# Fitting a nanobody to RsfS, one step at a time

The target is the ribosomal silencing factor RsfS, from Gammaproteobacteria.

Target sequence: MTKLLTAAELKDLALASIEELKAQDITVLDVRGKASFTDFMIVASGTSDRHLKAMSNQIHIDAKAAGNPPLSTEGEDTRNWILVDLGDVIVHLMRPEVREMYEIEKLWRIGGNMRTSNHSA

Starting nanobody, numbered straight along the chain: QVQLVESGGGLVQAGGSLRLSCAASGFTVIYFNMYWYRQAPGKEREWVAAISFIDGSTEYADSVKGRFTISRDNAKNTVYLQMNSLKPEDTAVYYCYVFFGSSYWGQGTQVTVSA

This is the structural model for those sequences.
């Protein structure tokens, strides 16, 4: 199977798609040599569930037009976290409160001897 | 629909080994942080192990470090907990956990370690 875009080009395409729609707090993680399933991860925030859906749709449109239609989309029913799998690039689109909770949950859940605690946003 | 189903628990003598499995459906495990927790009778649920979506790196509670190993199998969409050198204090119900928009827990699998 021959891809039309390199992983870096696909990453830039996905970035352009969400930047056009004013994605917030964009983080790009280069996981080449670290993960076997993808090369880049993009994490970005949206201001509403409609904003997340719009960005997901824009990625779908632009990636398909470039010959790299998304392999899957997960989480559209959550209204707060959408994952778009482009193969070489994984895009996480989140509401800010979910993104904050995920980082807080990681800290207290990964911190070993921490007991359950109430983390309010 | 996100679901997590744990299996592999049982009764084992101290010093023995068990491998727990967490079969996932409704999401792809390698794209998310995945966790194991446990809850002994009368105690709070406590974190045991995690595997990061970013690079597959692993973290462990101090009480299990060096004895337990979390791993995942992309093809089977499954997370594992290999438990070696088991101690009576490891006796608990073990839960698989993911956060993806909401918190999702498996039903748990009982591990009992006899002296």
């Amino acid at each position: 199977m021959t891809k039309l875009l390199t992983a870096a080009e696909l990453k830039d395409l996905a970035l352009a798609s969400i930047e056009e729609l004013k994605a917030q707090d964009i983080t790009v993680l280069d996981v080449r040599g670290k993960a076997s399933f993808t090369d880049f991860m993009i994490v970005a925030s949206g201001t509403s569930d409609r904003h997340l859906k719009a960005m997901s749709n824009q990625i779908h449109i632009d990636a398909k037009a470039a010959g790299n239609p998304p392999l899957s989309t997960e989480g559209e029913d959550t209204r707060n976290w959408i994952l778009v799998d482009l193969g070489d690039v994984i895009v996480h689109l989140m509401r800010p409160e979910v993104r904050e909770m995920y980082e807080i949950e990681k800290l207290w859940r990964i911190g070993g001897n921490m007991r359950t605690s109430n983390h309010s946003a | 629909q996100v679901q997590l189903v744990e299996s592999g628990g049982g009764l084992v003598q101290a010093g023995g080994s068990l491998r727990l499995s967490c079969a996932a459906s409704g999401f792809t495990v390698i794209y998310f942080n995945m966790y194991w927790y446990r809850q002994a009778p009368g105690k709070e649920r406590e974190w045991v192990a995690a595997i990061s979506f970013i690079d597959g790196s692993t973290e462990y509670a101090d009480s299990v470090k060096g004895r337990f190993t979390i791993s995942r199998d992309n093809a089977k969409n499954t997370v594992y907990l290999q438990m070696n050198s088991l101690k009576p204090e490891d006796t608990a119900v073990y839960y698989c956990y993911v956060f993806f928009g909401s918190s999702y827990w498996g039903q748990g699998t009982q591990v009992t370690v006899s002296a």

Every structure and every outcome below is computed; no affinity has been measured, so each verdict on binding is a prediction.

## CDR1 beside F37, E74 and D85

What happens to the starting design, the first parent, if CDR1 takes T28Y and Y31H together? T28 hydrogen-bonds to the target's E74 through both backbone and side chain. Y31 packs on the target's F37, L83, D85 and I90 and hydrogen-bonds to D85. The pair is predicted to bind better, and both substitutions carry forward. Y28 keeps the backbone bond and now packs on E74, while H31 gives up I90 but hydrogen-bonds to both E74 and D85. Histidine, which is polar and can carry positive charge, probably suits this acidic patch.

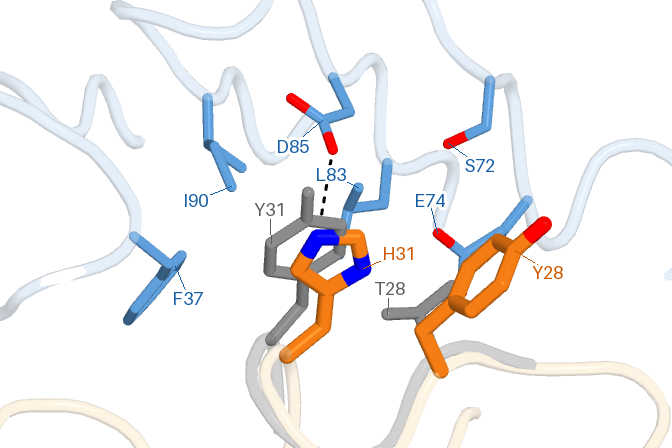
Close-up of T28Y and Y31H, with the old side chains gray, the new ones orange and the target's residues, including F37, E74 and D85, blue. Only one of the repeated predictions is pictured each time, with dashes for its possible hydrogen bonds; a bond that most other predictions lack is treated as absent in the text.

Can smaller aliphatic side chains do the same work? This step combines I30V in CDR1, where I30 packs on the target's F37, with F100I in CDR3, where F100 packs on E74, G75 and W81. The result ranks far lower than the parent, which stays in place. V30 still packs on F37, but I100 only grazes T78 and W81, and the whole pose shifts. The likely cost is the aromatic surface missing at 100, though the two substitutions are not separated.

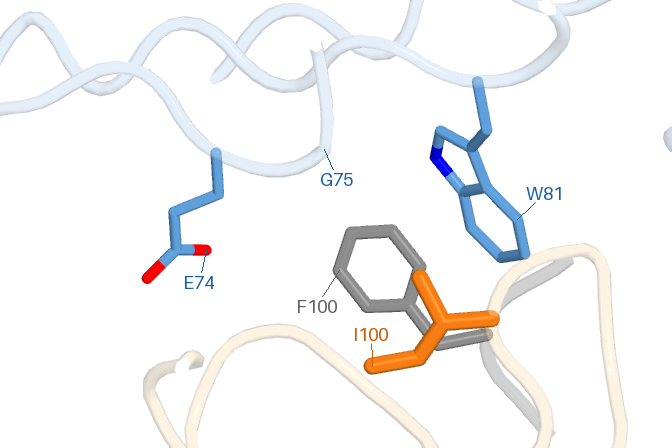
Close-up of F100I beside the target's E74, G75 and W81.

If tyrosine works at 28, would a larger aromatic work too? Y28W is tried with D55Q in CDR2. Y28 packs on the target's E74 and bonds to it through its backbone; D55 merely brushes K34. Together they are expected to reduce affinity, so neither is kept. W28 still packs on E74 but loses the backbone bond, while Q55 packs on K34. The lost bond may outweigh the added packing, and Q55 also gives up a negative charge near a lysine.

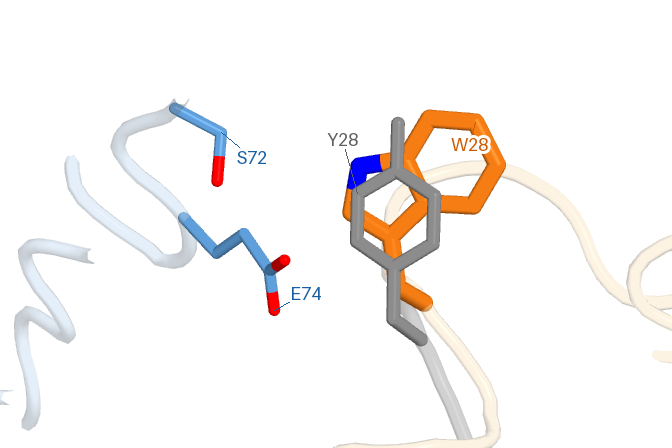
Close-up of Y28W beside the target's S72 and E74.

Is H31 really better than the tyrosine it replaced? H31Y restores the old residue, alongside S103D in CDR3. H31 packs on the target's F37, L83 and D85 and hydrogen-bonds to E74 and D85; S103 lightly touches N118 and H119. The pair ranks lower, and the parent keeps H31 and S103. Y31 regains I90 but loses F37 and the bond to E74, and D103 has no lasting contact. The pose also moves, costing Y28 its backbone bond even as N33 gains one to the target's Y102. Losing hold of E74 is a plausible part of the cause.

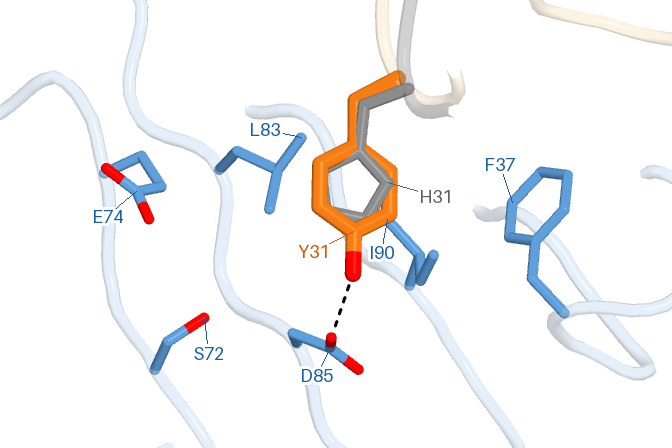
Close-up of H31Y beside the target's F37, E74, L83, D85 and I90.

## CDR1 and CDR3 around E74 and W81

What if a second histidine enters CDR1? F32H comes with S52G and T58R in CDR2. F32 packs on the target's W81 and L83, whereas S52 and T58 have no steady contact with the target. This trio is predicted to bind far better, and all three substitutions join the parent. H32 trades its packing for a hydrogen bond to E74; G52 and R58 still touch nothing steadily. Another polar partner for an acidic residue is a reasonable explanation, but the share owed to G52 or R58 cannot be read from the contacts.

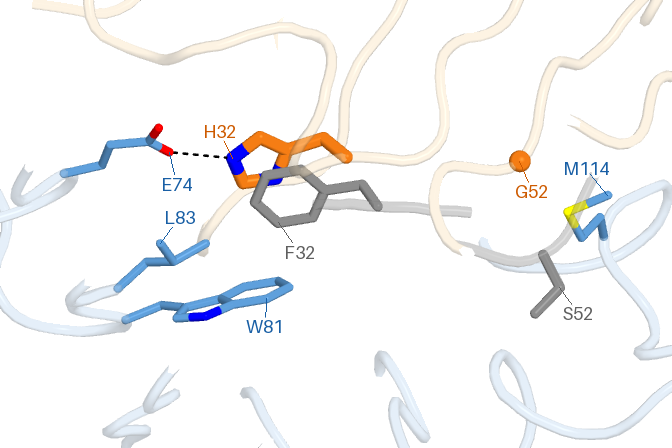
Close-up of F32H and S52G, with the target's E74, W81, L83 and M114 drawn.

Could more polar groups near E74 add to this? Y28D and F100Y are made together. In the new parent, Y28 packs on the target's S72 and E74 and keeps its backbone bond to E74, while F100 packs on E74, G75, W81 and L83. The change is expected to hurt badly, and it is dropped. Y100 does gain hydrogen bonds to E74 and G75, but D28 keeps only its backbone bond and sets a negative charge close to E74 and D85. Repulsion between like charges is the simplest likely reason.

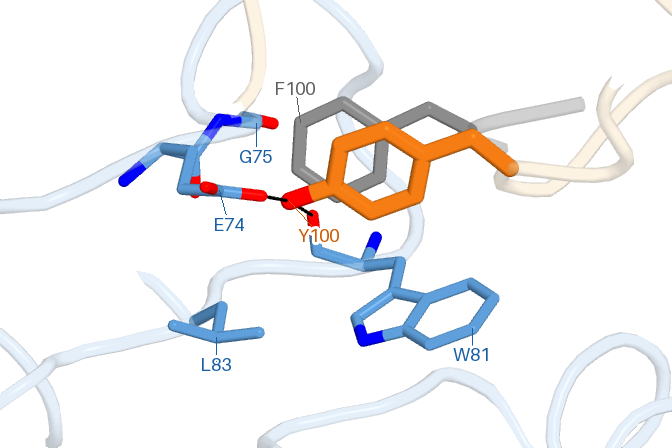
Close-up of F100Y beside the target's E74, G75, W81 and L83.

Would tyrosine at 32 combine the best of phenylalanine and histidine? H32Y is joined by F53L in CDR2 and Y97E in CDR3. H32 hydrogen-bonds to the target's E74, F53 packs on F37 and M41, and Y97 just touches N118. The trio is predicted to bind worse, and the parent is unchanged. Y32 does keep the E74 bond and packs on W81 and L83, and L53 holds the same partners as before. But the pose shifts, Y28 stops packing on E74 and H31 stops packing on F37. The bulkier Y32 may be crowding its neighbors, though E97, which finds no steady contact, could also contribute.

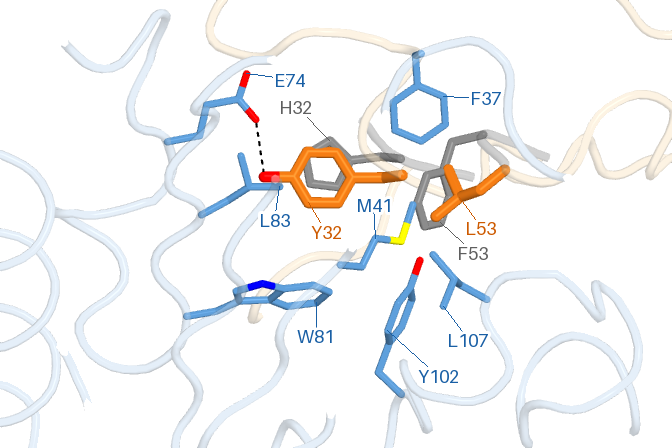
Close-up of H32Y and F53L, with target residues including F37, M41, E74, W81 and L83 drawn.

Does a larger aromatic at 100 fill the space better? F100W is paired with S57F in CDR2. F100 packs on the target's E74, G75, W81 and L83; S57 has no steady partner. The pair ranks far lower, leaving the parent as it was. W100 keeps all of those contacts except L83, F57 just reaches G111, and D55 even gains hydrogen bonds to S36. Those gains evidently do not compensate in the prediction; tryptophan may simply be too large here.

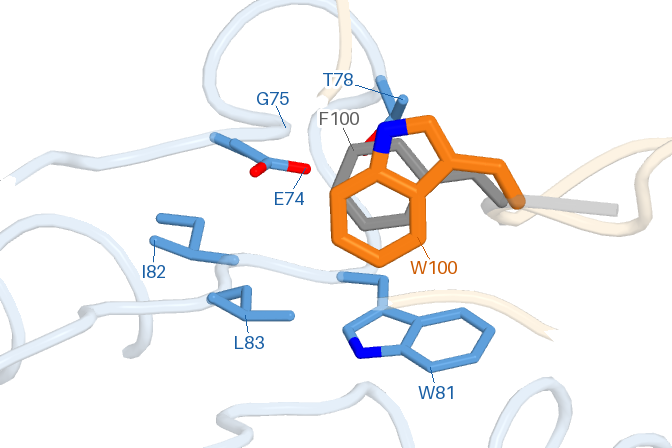
Close-up of F100W, with the target's E74, G75, W81 and L83 among the residues drawn.

## The center of the interface and the CDR2 edge

Can charge be placed at the center? N33D in CDR1 and S102K in CDR3 add one charge of each sign. N33 lies lightly against the target's Y102, and S102 against N80. Affinity is expected to fall sharply, and neither substitution is kept. The model gives no placement firm enough to read, so there are no new contacts to explain the fall.

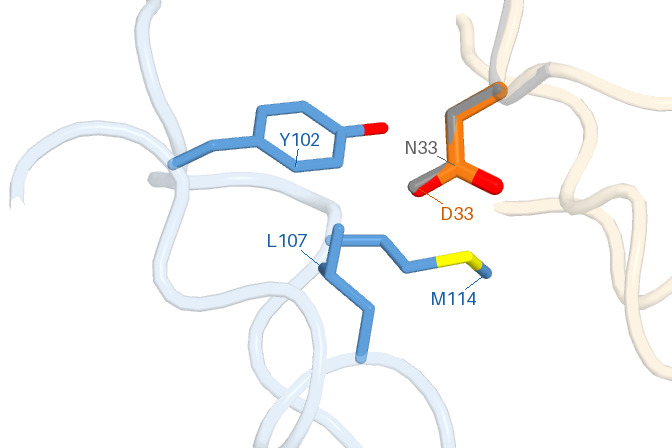
N33D laid onto the earlier design's pose, near the target's Y102, L107 and M114.

How much do the greasy contacts with F37 matter? I30K and F53V test two of them: I30 packs on the target's F37, and F53 packs on F37 and M41. The pair is predicted to bind about as well as the parent, which is retained. K30 now only skims F37 and D85, while V53 keeps F37 and exchanges M41 for W108. A positive charge near D85 may offset some lost packing.

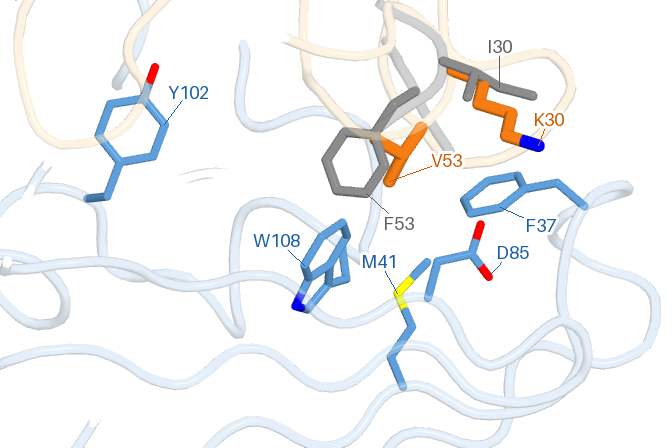
Close-up of I30K and F53V, with the target's F37, M41, D85, Y102 and W108 drawn.

What if positions 28 and 31 both return to their starting residues? Y28T and H31Y undo the first step within the improved parent. Y28 packs on the target's S72 and E74 and has a backbone bond to E74; H31 packs on F37, E74, L83 and D85 and hydrogen-bonds to E74 and D85. The reversal ranks far lower and is rejected. T28 bonds to E74 but no longer packs, and Y31 regains I90 while bonding only to D85. The pose shifts, and H32 loses its bond to E74. The weaker combined grip on E74 fits the result.

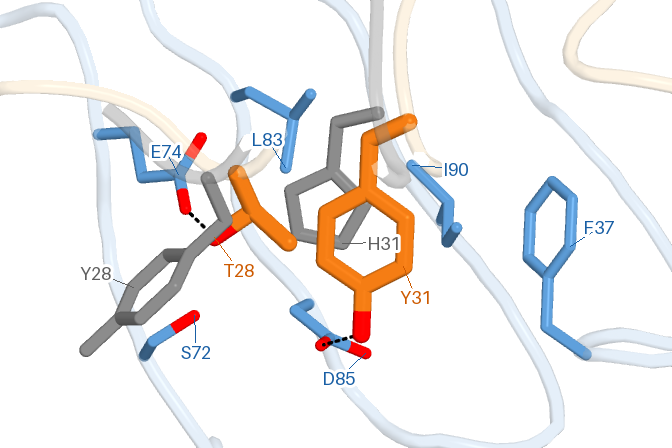
Close-up of Y28T and H31Y beside the target's F37, S72, E74, L83, D85 and I90.

Does F100W fare differently with new neighbors in CDR2? Here it accompanies F53V and D55E. F53 packs on the target's F37 and M41, D55 grazes K34, and F100 packs on E74, G75, W81 and L83. The trio is expected to reduce affinity greatly, so the parent stands. V53 again swaps M41 for W108, E55 forms a backbone-to-backbone bond with K34, and W100 again loses L83. The size of tryptophan is a likely suspect, but this step cannot assign the blame.

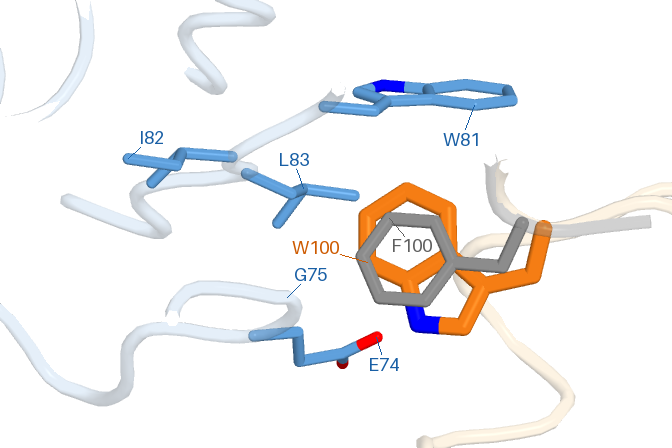
Close-up of F100W beside the target's E74, G75, W81, I82 and L83.

## CDR3 against W81, V98 and M101

Can a new salt bridge pay for changes elsewhere? N33T, G52D and G101A are made together. N33 lightly touches the target's Y102, G52 has no steady contact, and G101 hydrogen-bonds to N80 through its backbone. The trio is predicted to bind far worse, and none of it is carried on. D52 does form a salt bridge with R109, and T33 grazes that same residue. But A101 packs on T78 without the N80 bond, and F53 no longer packs on F37. One gained charge pair seems not to cover these losses.

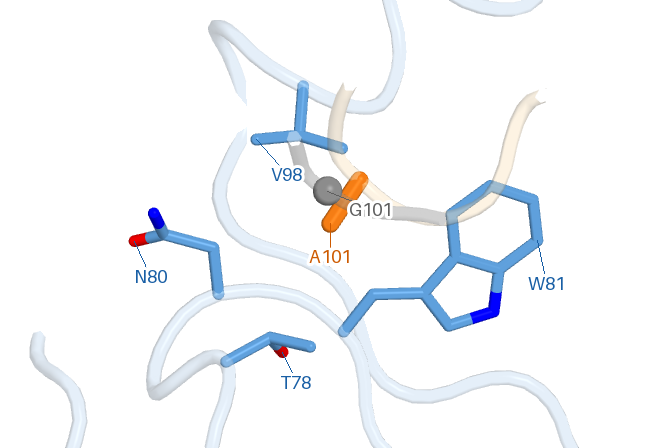
Close-up of G101A beside the target's T78, N80, W81 and V98.

Would a hydroxyl be tolerated at 99? F99Y is tried with S103W, both in CDR3. F99 packs on the target's W81, V98, M101 and Y102, and S103 has no steady contact. The pair ranks far below the parent, which remains. Y99 keeps W81, V98 and M101 but loses Y102, and W103 only brushes M101 and N118. A polar group among mostly greasy neighbors is a likely handicap, though bulky W103 may share the blame.

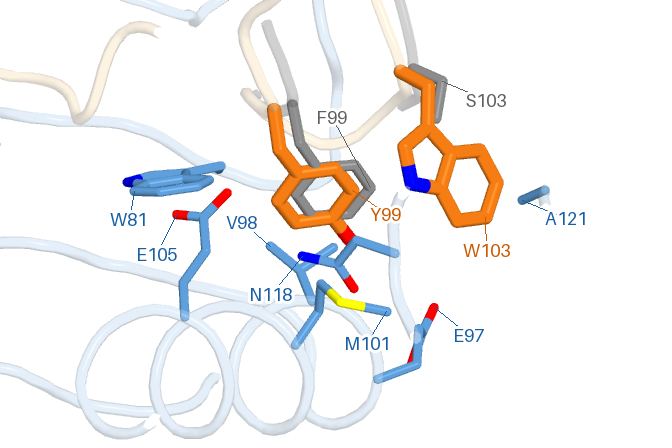
Close-up of F99Y and S103W, with the target's W81, V98, M101 and N118 among the residues drawn.

Does F99Y do better in other company? This time H32V and N33Y join it. H32 hydrogen-bonds to the target's E74, N33 grazes Y102, and F99 packs on W81, V98, M101 and Y102. The trio is expected to hurt badly, so all three are discarded. Again the model settles on no reliable pose, so the contacts cannot say why. One thing is certain: valine cannot replace histidine's side-chain hydrogen bond.

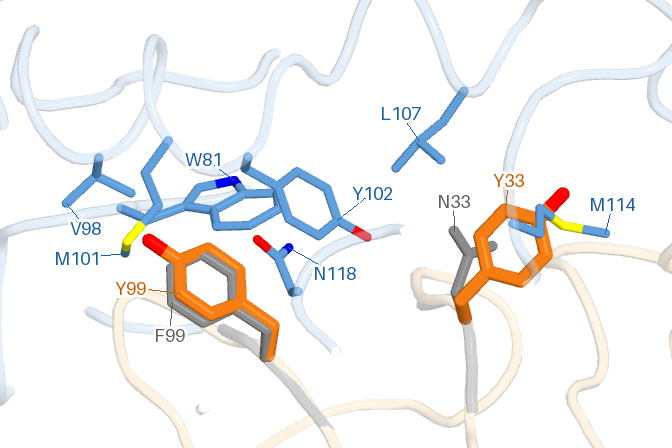
F99Y and N33Y laid onto the earlier design's pose, near target residues including W81, V98, M101 and Y102.

What if tyrosine at 33 is paired with aliphatic residues in CDR3? The substitutions are N33Y, Y97I and F100I. N33 and Y97 touch the target's Y102 and N118 only lightly, while F100 packs on E74, G75, W81 and L83. This design ranks far lower, and the parent holds. Y33 packs on W108, I97 finds nothing steady, and I100 keeps only W81. The pose shifts, and F99 loses W81, V98 and M101. Less aromatic surface at 100 and more bulk at 33 could both contribute.

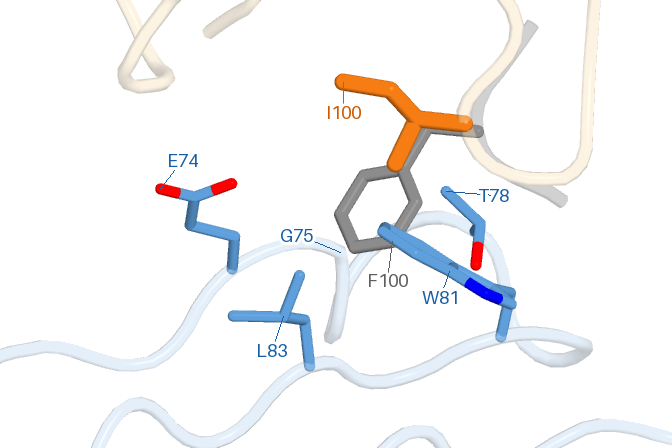
Close-up of F100I beside the target's E74, G75, T78, W81 and L83.

## CDR2 beside K34 and S36

Can CDR2 grip its edge of the target more firmly? I54L and D55E change two neighbors: I54 packs on the target's K34, and D55 barely meets it. The pair is predicted to bind better than the parent, and both substitutions are kept. L54 packs on K34 as before. E55 forms a backbone-to-backbone bond with K34, packs on K34 and S36, and hydrogen-bonds to S36. The longer acidic side chain probably suits this polar, positively charged edge.

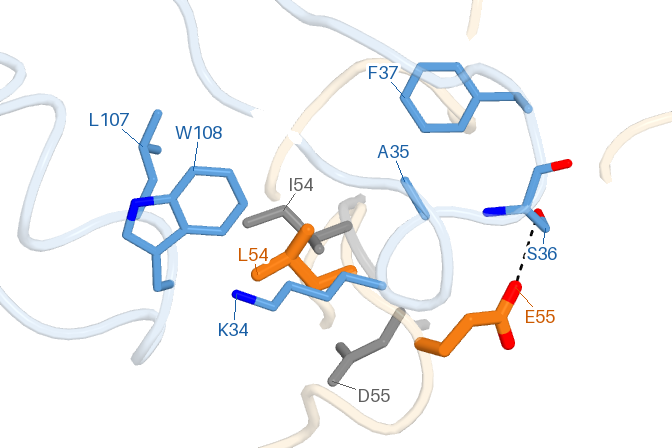
Close-up of I54L and D55E, with the target's K34, A35, S36, F37, L107 and W108 drawn.

This is the best design overall, predicted to bind far better than the start. It carries T28Y, Y31H, F32H, S52G, I54L, D55E and T58R.

Best design sequence: QVQLVESGGGLVQAGGSLRLSCAASGFYVIHHNMYWYRQAPGKEREWVAAIGFLEGSREYADSVKGRFTISRDNAKNTVYLQMNSLKPEDTAVYYCYVFFGSSYWGQGTQVTVSA

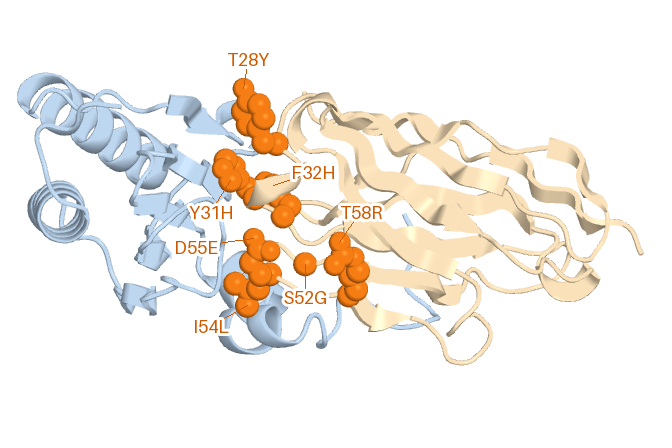
The whole complex, with the target pale blue, the binder pale orange and the side chains that differ from the start shown as orange spheres.

## What this target wants from a binder

The predictions favor a CDR1 that is polar and aromatic where it meets the target's acidic E74 and D85. Tyrosine at 28 both packs and keeps its backbone bond; tryptophan, threonine and aspartate there all appear in designs that rank lower. Histidine suits 31, and probably 32. Acidic side chains are best kept away from this patch.

In CDR3, the predictions favor phenylalanine at 99, against W81, V98, M101 and Y102, and at 100, against E74, G75, W81 and L83. Isoleucine, tyrosine and tryptophan at 100, and tyrosine at 99, occur only in designs that rank far lower, although always with other substitutions. G101 is best left alone, since its backbone bonds to N80.

N33 has few contacts, yet every design that changes it ranks far lower, so a small, neutral residue there seems prudent. In CDR2, glutamate at 55 suits K34 and S36, though it also appears in one poor combination. Positions 30 and 53 face F37 and may tolerate more variety: lysine and valine there, taken together, leave the prediction about level.

Above all, a new contact is not proof of a better binder. Several designs gain hydrogen bonds, or even a salt bridge, and still rank far lower, so the predictions favor additions that leave the aromatic core and the grip on E74 intact.